# Editing an antibody Fv against a mycobacterial membrane protein

The target was the alanine and proline rich membrane protein from the Mycobacterium simiae complex.

Target sequence, possibly a single domain: MGLLAVATSSRQVFDAGSRYLSTKLAEQPATPPDLAAAIQKLANIYQQLAIDYLAEAPDSETNPLIRAGTDAHTTIEGLCK

Starting antibody Fv, numbered sequentially along each chain: VH: DVQLQESGPSLVKPSQTLSLTCSVTGDSITRRGWSWIRKFPGNRLEYMGYVDYDGSTYYNPSLKSRISITRDTSKNQYYLDLNSVTTEDTATYYCANLRAEYWGQGTLVTVSA VL: DIVLTQSPATLSVTPGNSVSLSCRASQSVDIFLHWYQQKSHESPRLLIKFAVVRESGIPSRFSGSGSGTDFTLSINSVETEDFGMYFCQQFYNDLETFGGGTKLEIK

This is the structural model for those sequences.
Amino acid sequence: MGLLAVATSSRQVFDAGSRYLSTKLAEQPATPPDLAAAIQKLANIYQQLAIDYLAEAPDSETNPLIRAGTDAHTTIEGLCK
Amino acid sequence: DVQLQESGPSLVKPSQTLSLTCSVTGDSITRRGWSWIRKFPGNRLEYMGYVDYDGSTYYNPSLKSRISITRDTSKNQYYLDLNSVTTEDTATYYCANLRAEYWGQGTLVTVSA
Amino acid sequence: DIVLTQSPATLSVTPGNSVSLSCRASQSVDIFLHWYQQKSHESPRLLIKFAVVRESGIPSRFSGSGSGTDFTLSINSVETEDFGMYFCQQFYNDLETFGGGTKLEIK
Repeated sequence: MGLLAVATSSRQVFDAGSRYLSTKLAEQPATPPDLAAAIQKLANIYQQLAIDYLAEAPDSETNPLIRAGTDAHTTIEGLCK
Repeated sequence: DVQLQESGPSLVKPSQTLSLTCSVTGDSITRRGWSWIRKFPGNRLEYMGYVDYDGSTYYNPSLKSRISITRDTSKNQYYLDLNSVTTEDTATYYCANLRAEYWGQGTLVTVSA
Repeated sequence: DIVLTQSPATLSVTPGNSVSLSCRASQSVDIFLHWYQQKSHESPRLLIKFAVVRESGIPSRFSGSGSGTDFTLSINSVETEDFGMYFCQQFYNDLETFGGGTKLEIK
């Protein structure tokens, strides 16, 4: 998303992304339910990726989450037309 | 540490199948996804496809009818087969893990009559 | 296909000066973009992952910025060992693509 200027590790970039998405949802309570659900899903995936990178998880754990993240991002883009 | 090494022929005739092997050391190939990437003359890189940790594959649509990526978990190796090659397939072929963090040294394959 | 356009194609610089290399995507790739360096007769070397995260062992003069469609690799105080090719790569979808590269050469 748009919170990248200060990240110095993969954990940090995904932590920042998750918090950014959660904050945007809280700031915009009128968000349509399907869009809000998709944004929450992406925030959750980023949080899991941050945990995985902190734990130095293998690609077999992080690769499926990256794909789930890009799928969720594509869904969000489609809902925002 | 994870290391990859390509092996196979350096010269292949048009219409034949190009077959390359990537030998992986330092990790089991079932713990990662593994890809083939090639670099054409003129510095253009092309992602050819991958075999993932669970054995599932993805192939670049431009190569889909000609490409096969397989693995042998007992040898800790994975393979590229590219059918019906032409001179346009002349390139340096690299094996790499799926996100291209580790690369082999590359092997130049020339397709020529 | 997601097209990555790198500019300039060639960048001439005197060692000690700083440079910025551009990578522009034809559609959003969010942060799913890596930067690589490839010197003559070597394999590509990962420099920056997820647009902004410097890979372990990469000198601090390298930094990445951007998200979405516009990305920049910055090299502060270029050293002679930095000359070579630089590529961006997106992995937003399964058809991963590379940019055409920027050649960094001595002025």

All structures and binding effects described here were predicted by computation, not measured in a laboratory.

## Trial 1: Light-chain F91→Y

The light-chain edit F91→Y was predicted to strongly destabilize the complex relative to the starting design, which served as the first template. The phenylalanine had rested against target I66, whereas the variant could not be placed on the target with confidence. Tyrosine adds only a hydroxyl, so this hydrophobic contact may have lacked room for it or a partner to satisfy it. The edit was dropped.

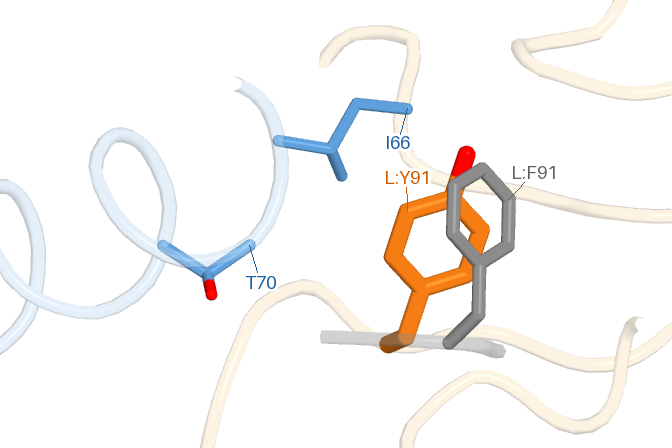
Light-chain F91→Y beside target I66 and T70, with the old side chain in gray, the new one in orange and target residues in blue. Only one of the repeated predictions is pictured each time, with dashes for its possible hydrogen bonds; the text goes by what most predictions agree on, which may be fewer bonds.

## Trial 2: Heavy-chain E101→Y and light-chain N93→S

Together, heavy-chain E101→Y and light-chain N93→S were predicted to destabilize the complex, and neither was kept. Heavy-chain E101 had sat near target D59, another negative charge, while light-chain N93 only grazed target R67. Removing a repulsion might have been expected to help, but no reliable pose emerged, and the old contacts did not explain the loss.

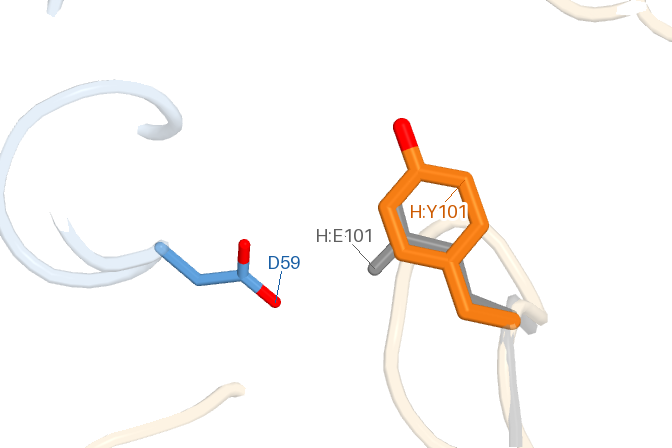
Heavy-chain E101→Y, shown with target D59.

## Trial 3: Light-chain D30→V and F50→M

Pairing light-chain D30→V with F50→M was predicted to destabilize the complex severely, so the template stood. Light-chain D30 had hydrogen-bonded to target Y46 and leaned on target H73. Light-chain F50 had nestled among target S10, F14, Y53 and I66, a largely hydrophobic patch.

The variant had no dependable binding geometry. Valine cannot make the aspartate's hydrogen bond, and flexible methionine lacks a flat aromatic face, so either edit could have been responsible.

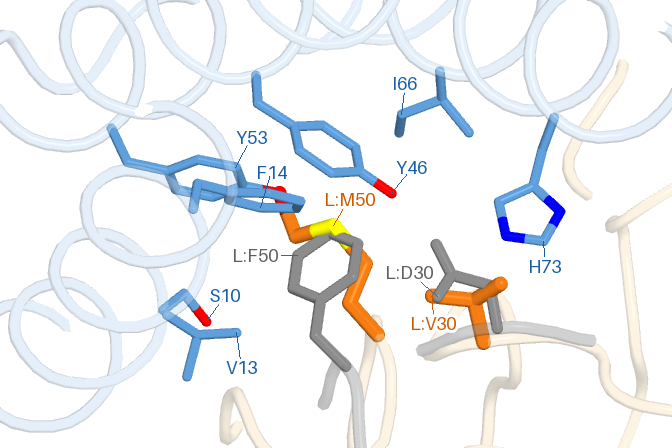
Light-chain F50→M and D30→V, with target S10, V13, F14, Y46, Y53, I66 and H73.

## Trial 4: Light-chain F91→W

On its own, light-chain F91→W was predicted to greatly destabilize the complex and was discarded. The template's phenylalanine had touched target I66, but with tryptophan the antibody's placement became uncertain. Tyrosine and tryptophan both add bulk and a polar group, which suggested that this site tolerated at least one of those poorly.

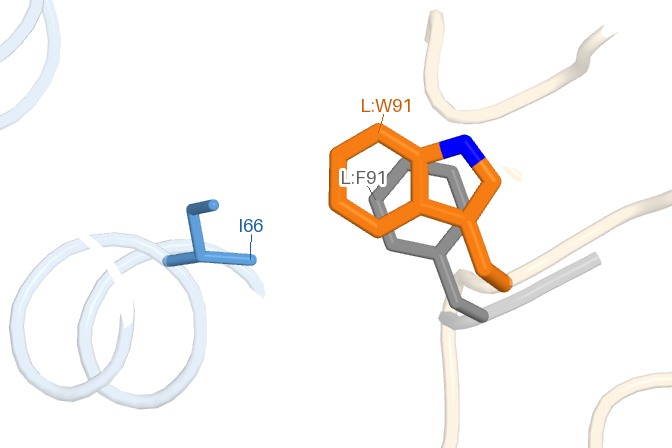
Light-chain F91→W, shown with target I66.

## Trial 5: Heavy-chain E101→D and light-chain D30→Y

Heavy-chain E101→D and light-chain D30→Y were predicted to stabilize the complex, and both entered the template. The shorter heavy-chain D101 no longer held its charge near target D59. Light-chain Y30 gave up the hydrogen bond to target Y46 but stayed against target H73 and reached target E77, adding packing and a hydrogen bond there.

Less repulsion, the tyrosine's longer reach, or both may have outweighed some losses. Light-chain V52 stopped packing against target L4, and light-chain Y92 lost its hydrogen bond to target H73 and the one from its backbone to target T70.

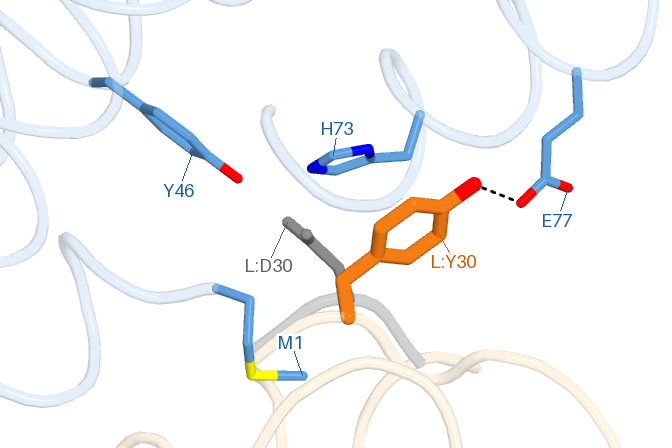
Light-chain D30→Y, with target M1, Y46, H73 and E77.

## Trial 6: Heavy-chain D52→E and light-chain L95→H

The combination of heavy-chain D52→E and light-chain L95→H was predicted to stabilize the complex and became the template. Neither original residue had made lasting contact with the target. Afterward, the longer heavy-chain E52 just brushed target N63, and light-chain H95 still had no steady partner. These contacts were too slight to explain the gain.

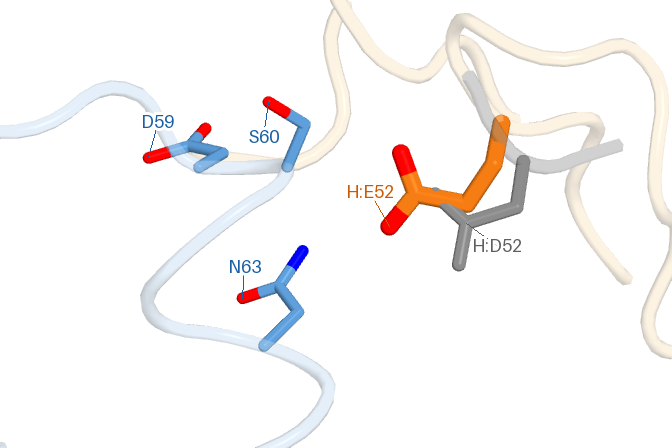
Heavy-chain D52→E with target D59, S60 and N63, the old binder laid onto the new pose.

## Trial 7: Heavy-chain R99→N and light-chain F50→V

Heavy-chain R99→N with light-chain F50→V was predicted to destabilize the complex sharply, and the pair was set aside. Heavy-chain R99 had only skimmed target D59 at this stage, whereas light-chain F50 covered target S10, F14, Y53 and I66. No trustworthy pose was found. A small, branched valine probably could not span that patch, although losing the arginine's charge may also have mattered.

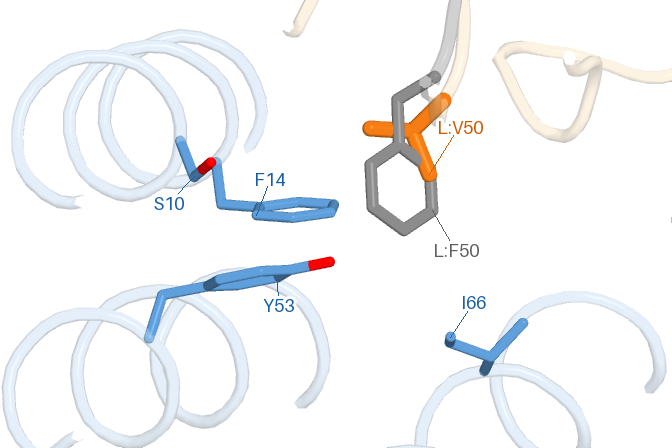
Light-chain F50→V, with target S10, F14, Y53 and I66.

## Trial 8: Heavy-chain L98→R

The single edit heavy-chain L98→R was predicted to stabilize the complex and was carried forward. The leucine had scarcely reached target N63. The arginine lay near target R67, a pairing of positive charges that would not by itself explain an improvement.

The benefit may have been indirect, since the backbone of heavy-chain G33 gained a hydrogen bond to target D59, and heavy-chain E52 gained one to target N63. There were apparent costs too. Heavy-chain E52 came near the like charge of target D59, light-chain F91 lost its packing against target I66, and light-chain Y92 lost a hydrogen bond to target E77.

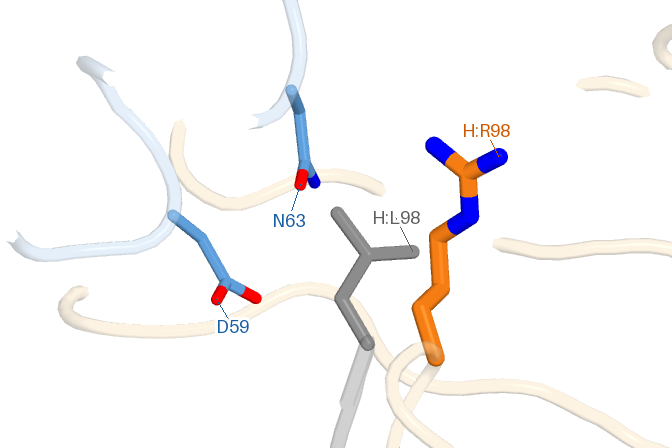
Heavy-chain L98→R, shown with target D59 and N63.

## Trial 9: Light-chain F50→K and Y92→W

Light-chain F50→K and Y92→W were predicted to strongly destabilize the complex, leaving the template unchanged. Light-chain Y92 had lain against target T70 and H73, hydrogen-bonding to target T74 and to the backbone of both threonines. The variant's pose was unresolved. Lysine may have brought a poorly tolerated charge to the patch around target F14 and I66, and tryptophan may have been too bulky for the tyrosine's place along the helix.

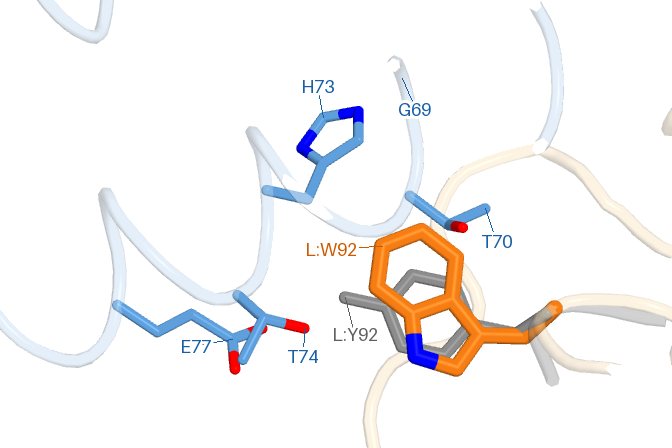
Light-chain Y92→W with target G69, T70, H73, T74 and E77, the variant laid onto the template's pose.

## Trial 10: Light-chain V52→Y and Y92→T

Combining light-chain V52→Y and Y92→T was predicted to destabilize the complex by a wide margin, and both were dropped. Light-chain V52 had grazed target T8 and V13, but its replacement found no steady contact. Light-chain T92 still met target T70 but lost the tyrosine's hydrogen bonds and its contact with target H73.

The pose also shifted. Heavy-chain R31 engaged target E56, P58 and D59, while hydrogen bonds from light-chain Y30 to target E77 and from heavy-chain R99 to the backbone of target A57 disappeared. Removing the ring at light-chain position 92 may have loosened an anchor.

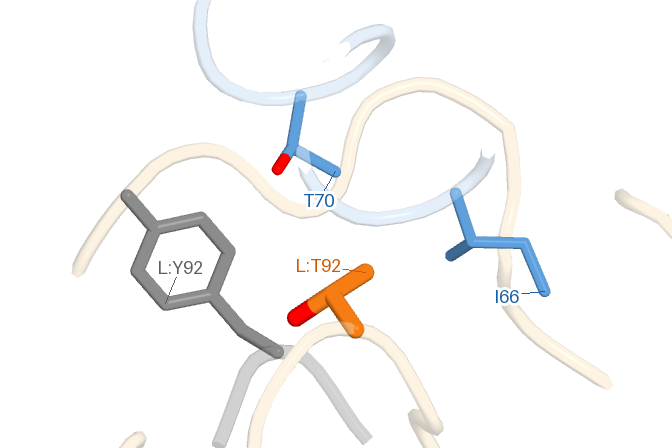
Light-chain Y92→T with target I66 and T70, the old binder laid onto the new pose.

## Trial 11: Light-chain S28→N

Light-chain S28→N was predicted to leave the stability of the complex about the same, and it was not adopted. The serine had no regular partner, and the asparagine only brushed target E77. Heavy-chain E52 also settled against target N63. The edited position seemed too peripheral for this small polar change to matter.

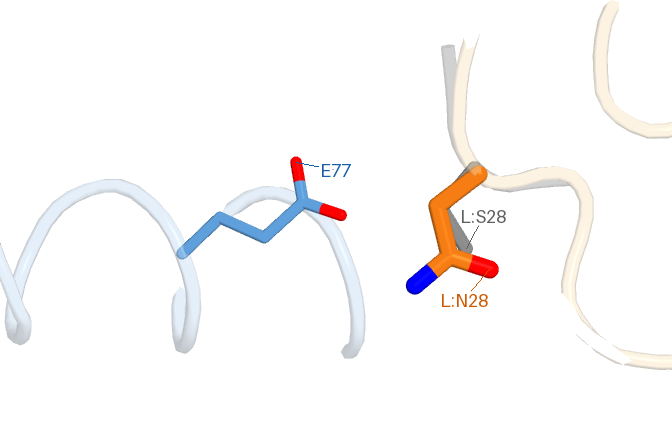
Light-chain S28→N, shown with target E77.

## Trial 12: Heavy-chain R99→T and light-chain Y30→F

Heavy-chain R99→T plus light-chain Y30→F was predicted to greatly destabilize the complex, so the template was retained. By now, heavy-chain R99 formed a salt bridge with target D59 and hydrogen bonds to target T62 and the backbone of target A57. The short, neutral threonine managed only glancing contact with target D59 and N63, and heavy-chain G33 and Y53 lost their hold on target D59.

Light-chain F30 packed against target Y46 and H73 but had no hydroxyl to offer target E77. Both edits removed polar contacts, which renewed contacts from light-chain F91 and Y92 apparently could not replace.

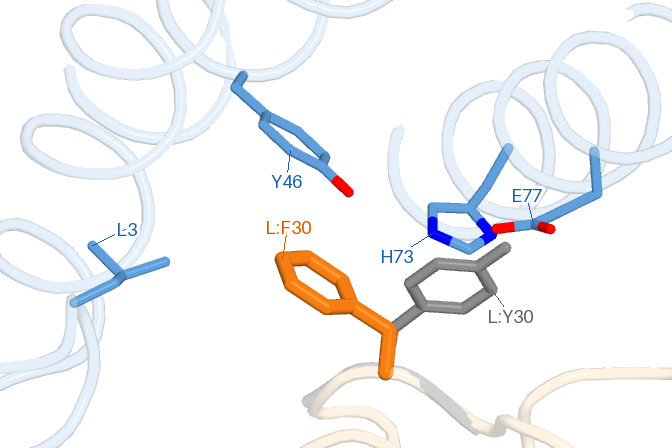
Light-chain Y30→F, with target L3, Y46, H73 and E77.

## Trial 13: Light-chain F50→Y and D94→N

Light-chain F50→Y and D94→N were predicted to destabilize the complex and were not kept. Light-chain Y50 still lay against target S10, F14 and Y53 and added a hydrogen bond to the last, but it lost target I66. At light-chain position 94, a salt bridge with target R67 became a neutral hydrogen bond. Reduced hydrophobic packing or weaker charge attraction could each have accounted for the decline.

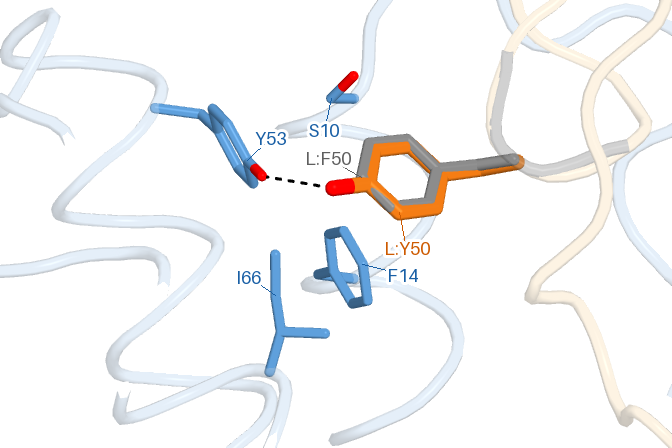
Light-chain F50→Y, with target S10, F14, Y53 and I66.

## Trial 14: Light-chain R54→K and Y92→D

Together, light-chain R54→K and Y92→D were predicted to destabilize the complex severely, and both were discarded. Light-chain R54 had made only marginal contact with target A7 and T8, while light-chain Y92 engaged target T70, H73 and T74. With no convincing pose to inspect, the aspartate was merely the likelier cause, since it removed a ring and may have put negative charge near target E77.

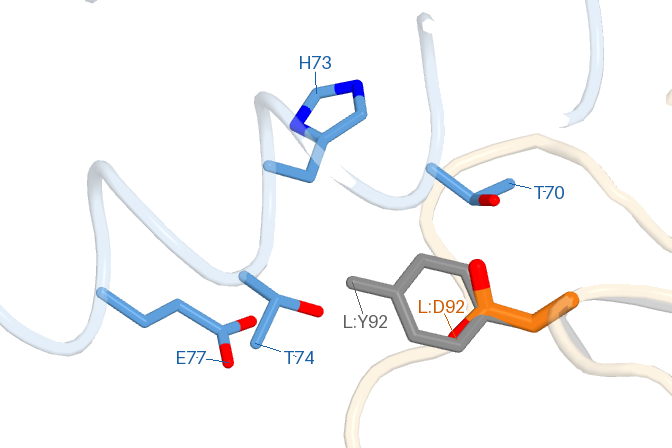
Light-chain Y92→D with target T70, H73, T74 and E77, the variant laid onto the template's pose.

## Trial 15: Heavy-chain Y53→N and light-chain Y30→G

Heavy-chain Y53→N and light-chain Y30→G were predicted to strongly destabilize the complex, and the template stood. Heavy-chain N53 kept contact with target S60 but lost target D59. Light-chain G30, lacking a side chain, lost target E77 and hardly reached target H73.

Hydrogen bonds from heavy-chain G33 and E52 also vanished. Gains elsewhere, including a salt bridge between heavy-chain R32 and target D59, seemingly could not offset the loss of aromatic surface on both chains.

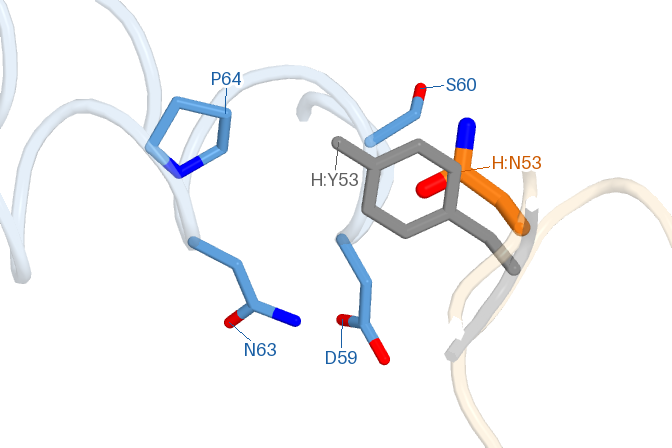
Heavy-chain Y53→N, with target D59, S60, N63 and P64.

## Trial 16: Heavy-chain R32→F and light-chain Y92→F

Heavy-chain R32→F with light-chain Y92→F was predicted to leave the complex about as stable as before, so the template did not change. Heavy-chain F32 rested on target D59 as the arginine had. Light-chain F92 lost the tyrosine's hydrogen bonds but stayed against target T70 and H73. This suggested that the ring mattered more than the hydroxyl, though the edits could have offset each other.

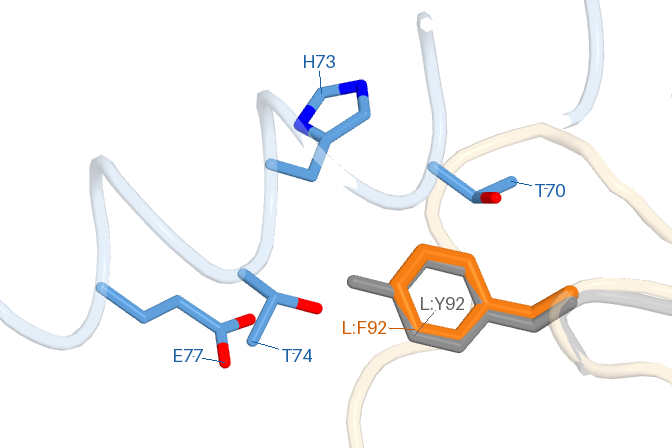
Light-chain Y92→F, with target T70, H73, T74 and E77.

## The final design

The best design was the template established in trial 8, carrying heavy-chain D52→E, L98→R and E101→D with light-chain D30→Y and L95→H. Together, these edits were predicted to greatly stabilize the complex relative to the start, and the interface was modelled with confidence.

Final sequence: VH: DVQLQESGPSLVKPSQTLSLTCSVTGDSITRRGWSWIRKFPGNRLEYMGYVEYDGSTYYNPSLKSRISITRDTSKNQYYLDLNSVTTEDTATYYCANRRADYWGQGTLVTVSA VL: DIVLTQSPATLSVTPGNSVSLSCRASQSVYIFLHWYQQKSHESPRLLIKFAVVRESGIPSRFSGSGSGTDFTLSINSVETEDFGMYFCQQFYNDHETFGGGTKLEIK

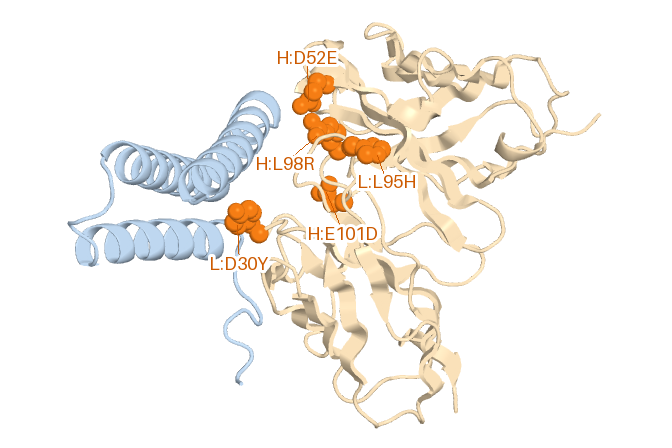
The whole final complex, with the target in pale blue, the binder in pale orange and side chains that differ from the start as orange spheres.

## What this target wants from a binder

On the light chain, the predictions favored aromatic rings against the target's helices. That meant phenylalanine at position 50 for the patch around target F14, Y53 and I66, tyrosine at position 30 for target H73 and E77, and tyrosine or perhaps phenylalanine at position 92 for target T70 and H73. The favored designs also kept light-chain D94 opposite target R67.

On the heavy chain, they favored a mostly polar network around target D59 and N63, with R99 supplying a salt bridge, E52 and the G33 backbone supplying hydrogen bonds, and Y53 adding packing. Heavy-chain R98 was the only gain isolated by a single edit, and it appeared to act through other residues. Most other preferences came from paired edits and were less certain.

The predictions argued most directly against tyrosine or tryptophan in place of light-chain F91. They also disfavored every variant that removed the ring at light-chain position 30, 50 or 92, or the charge at heavy-chain R99 or light-chain D94.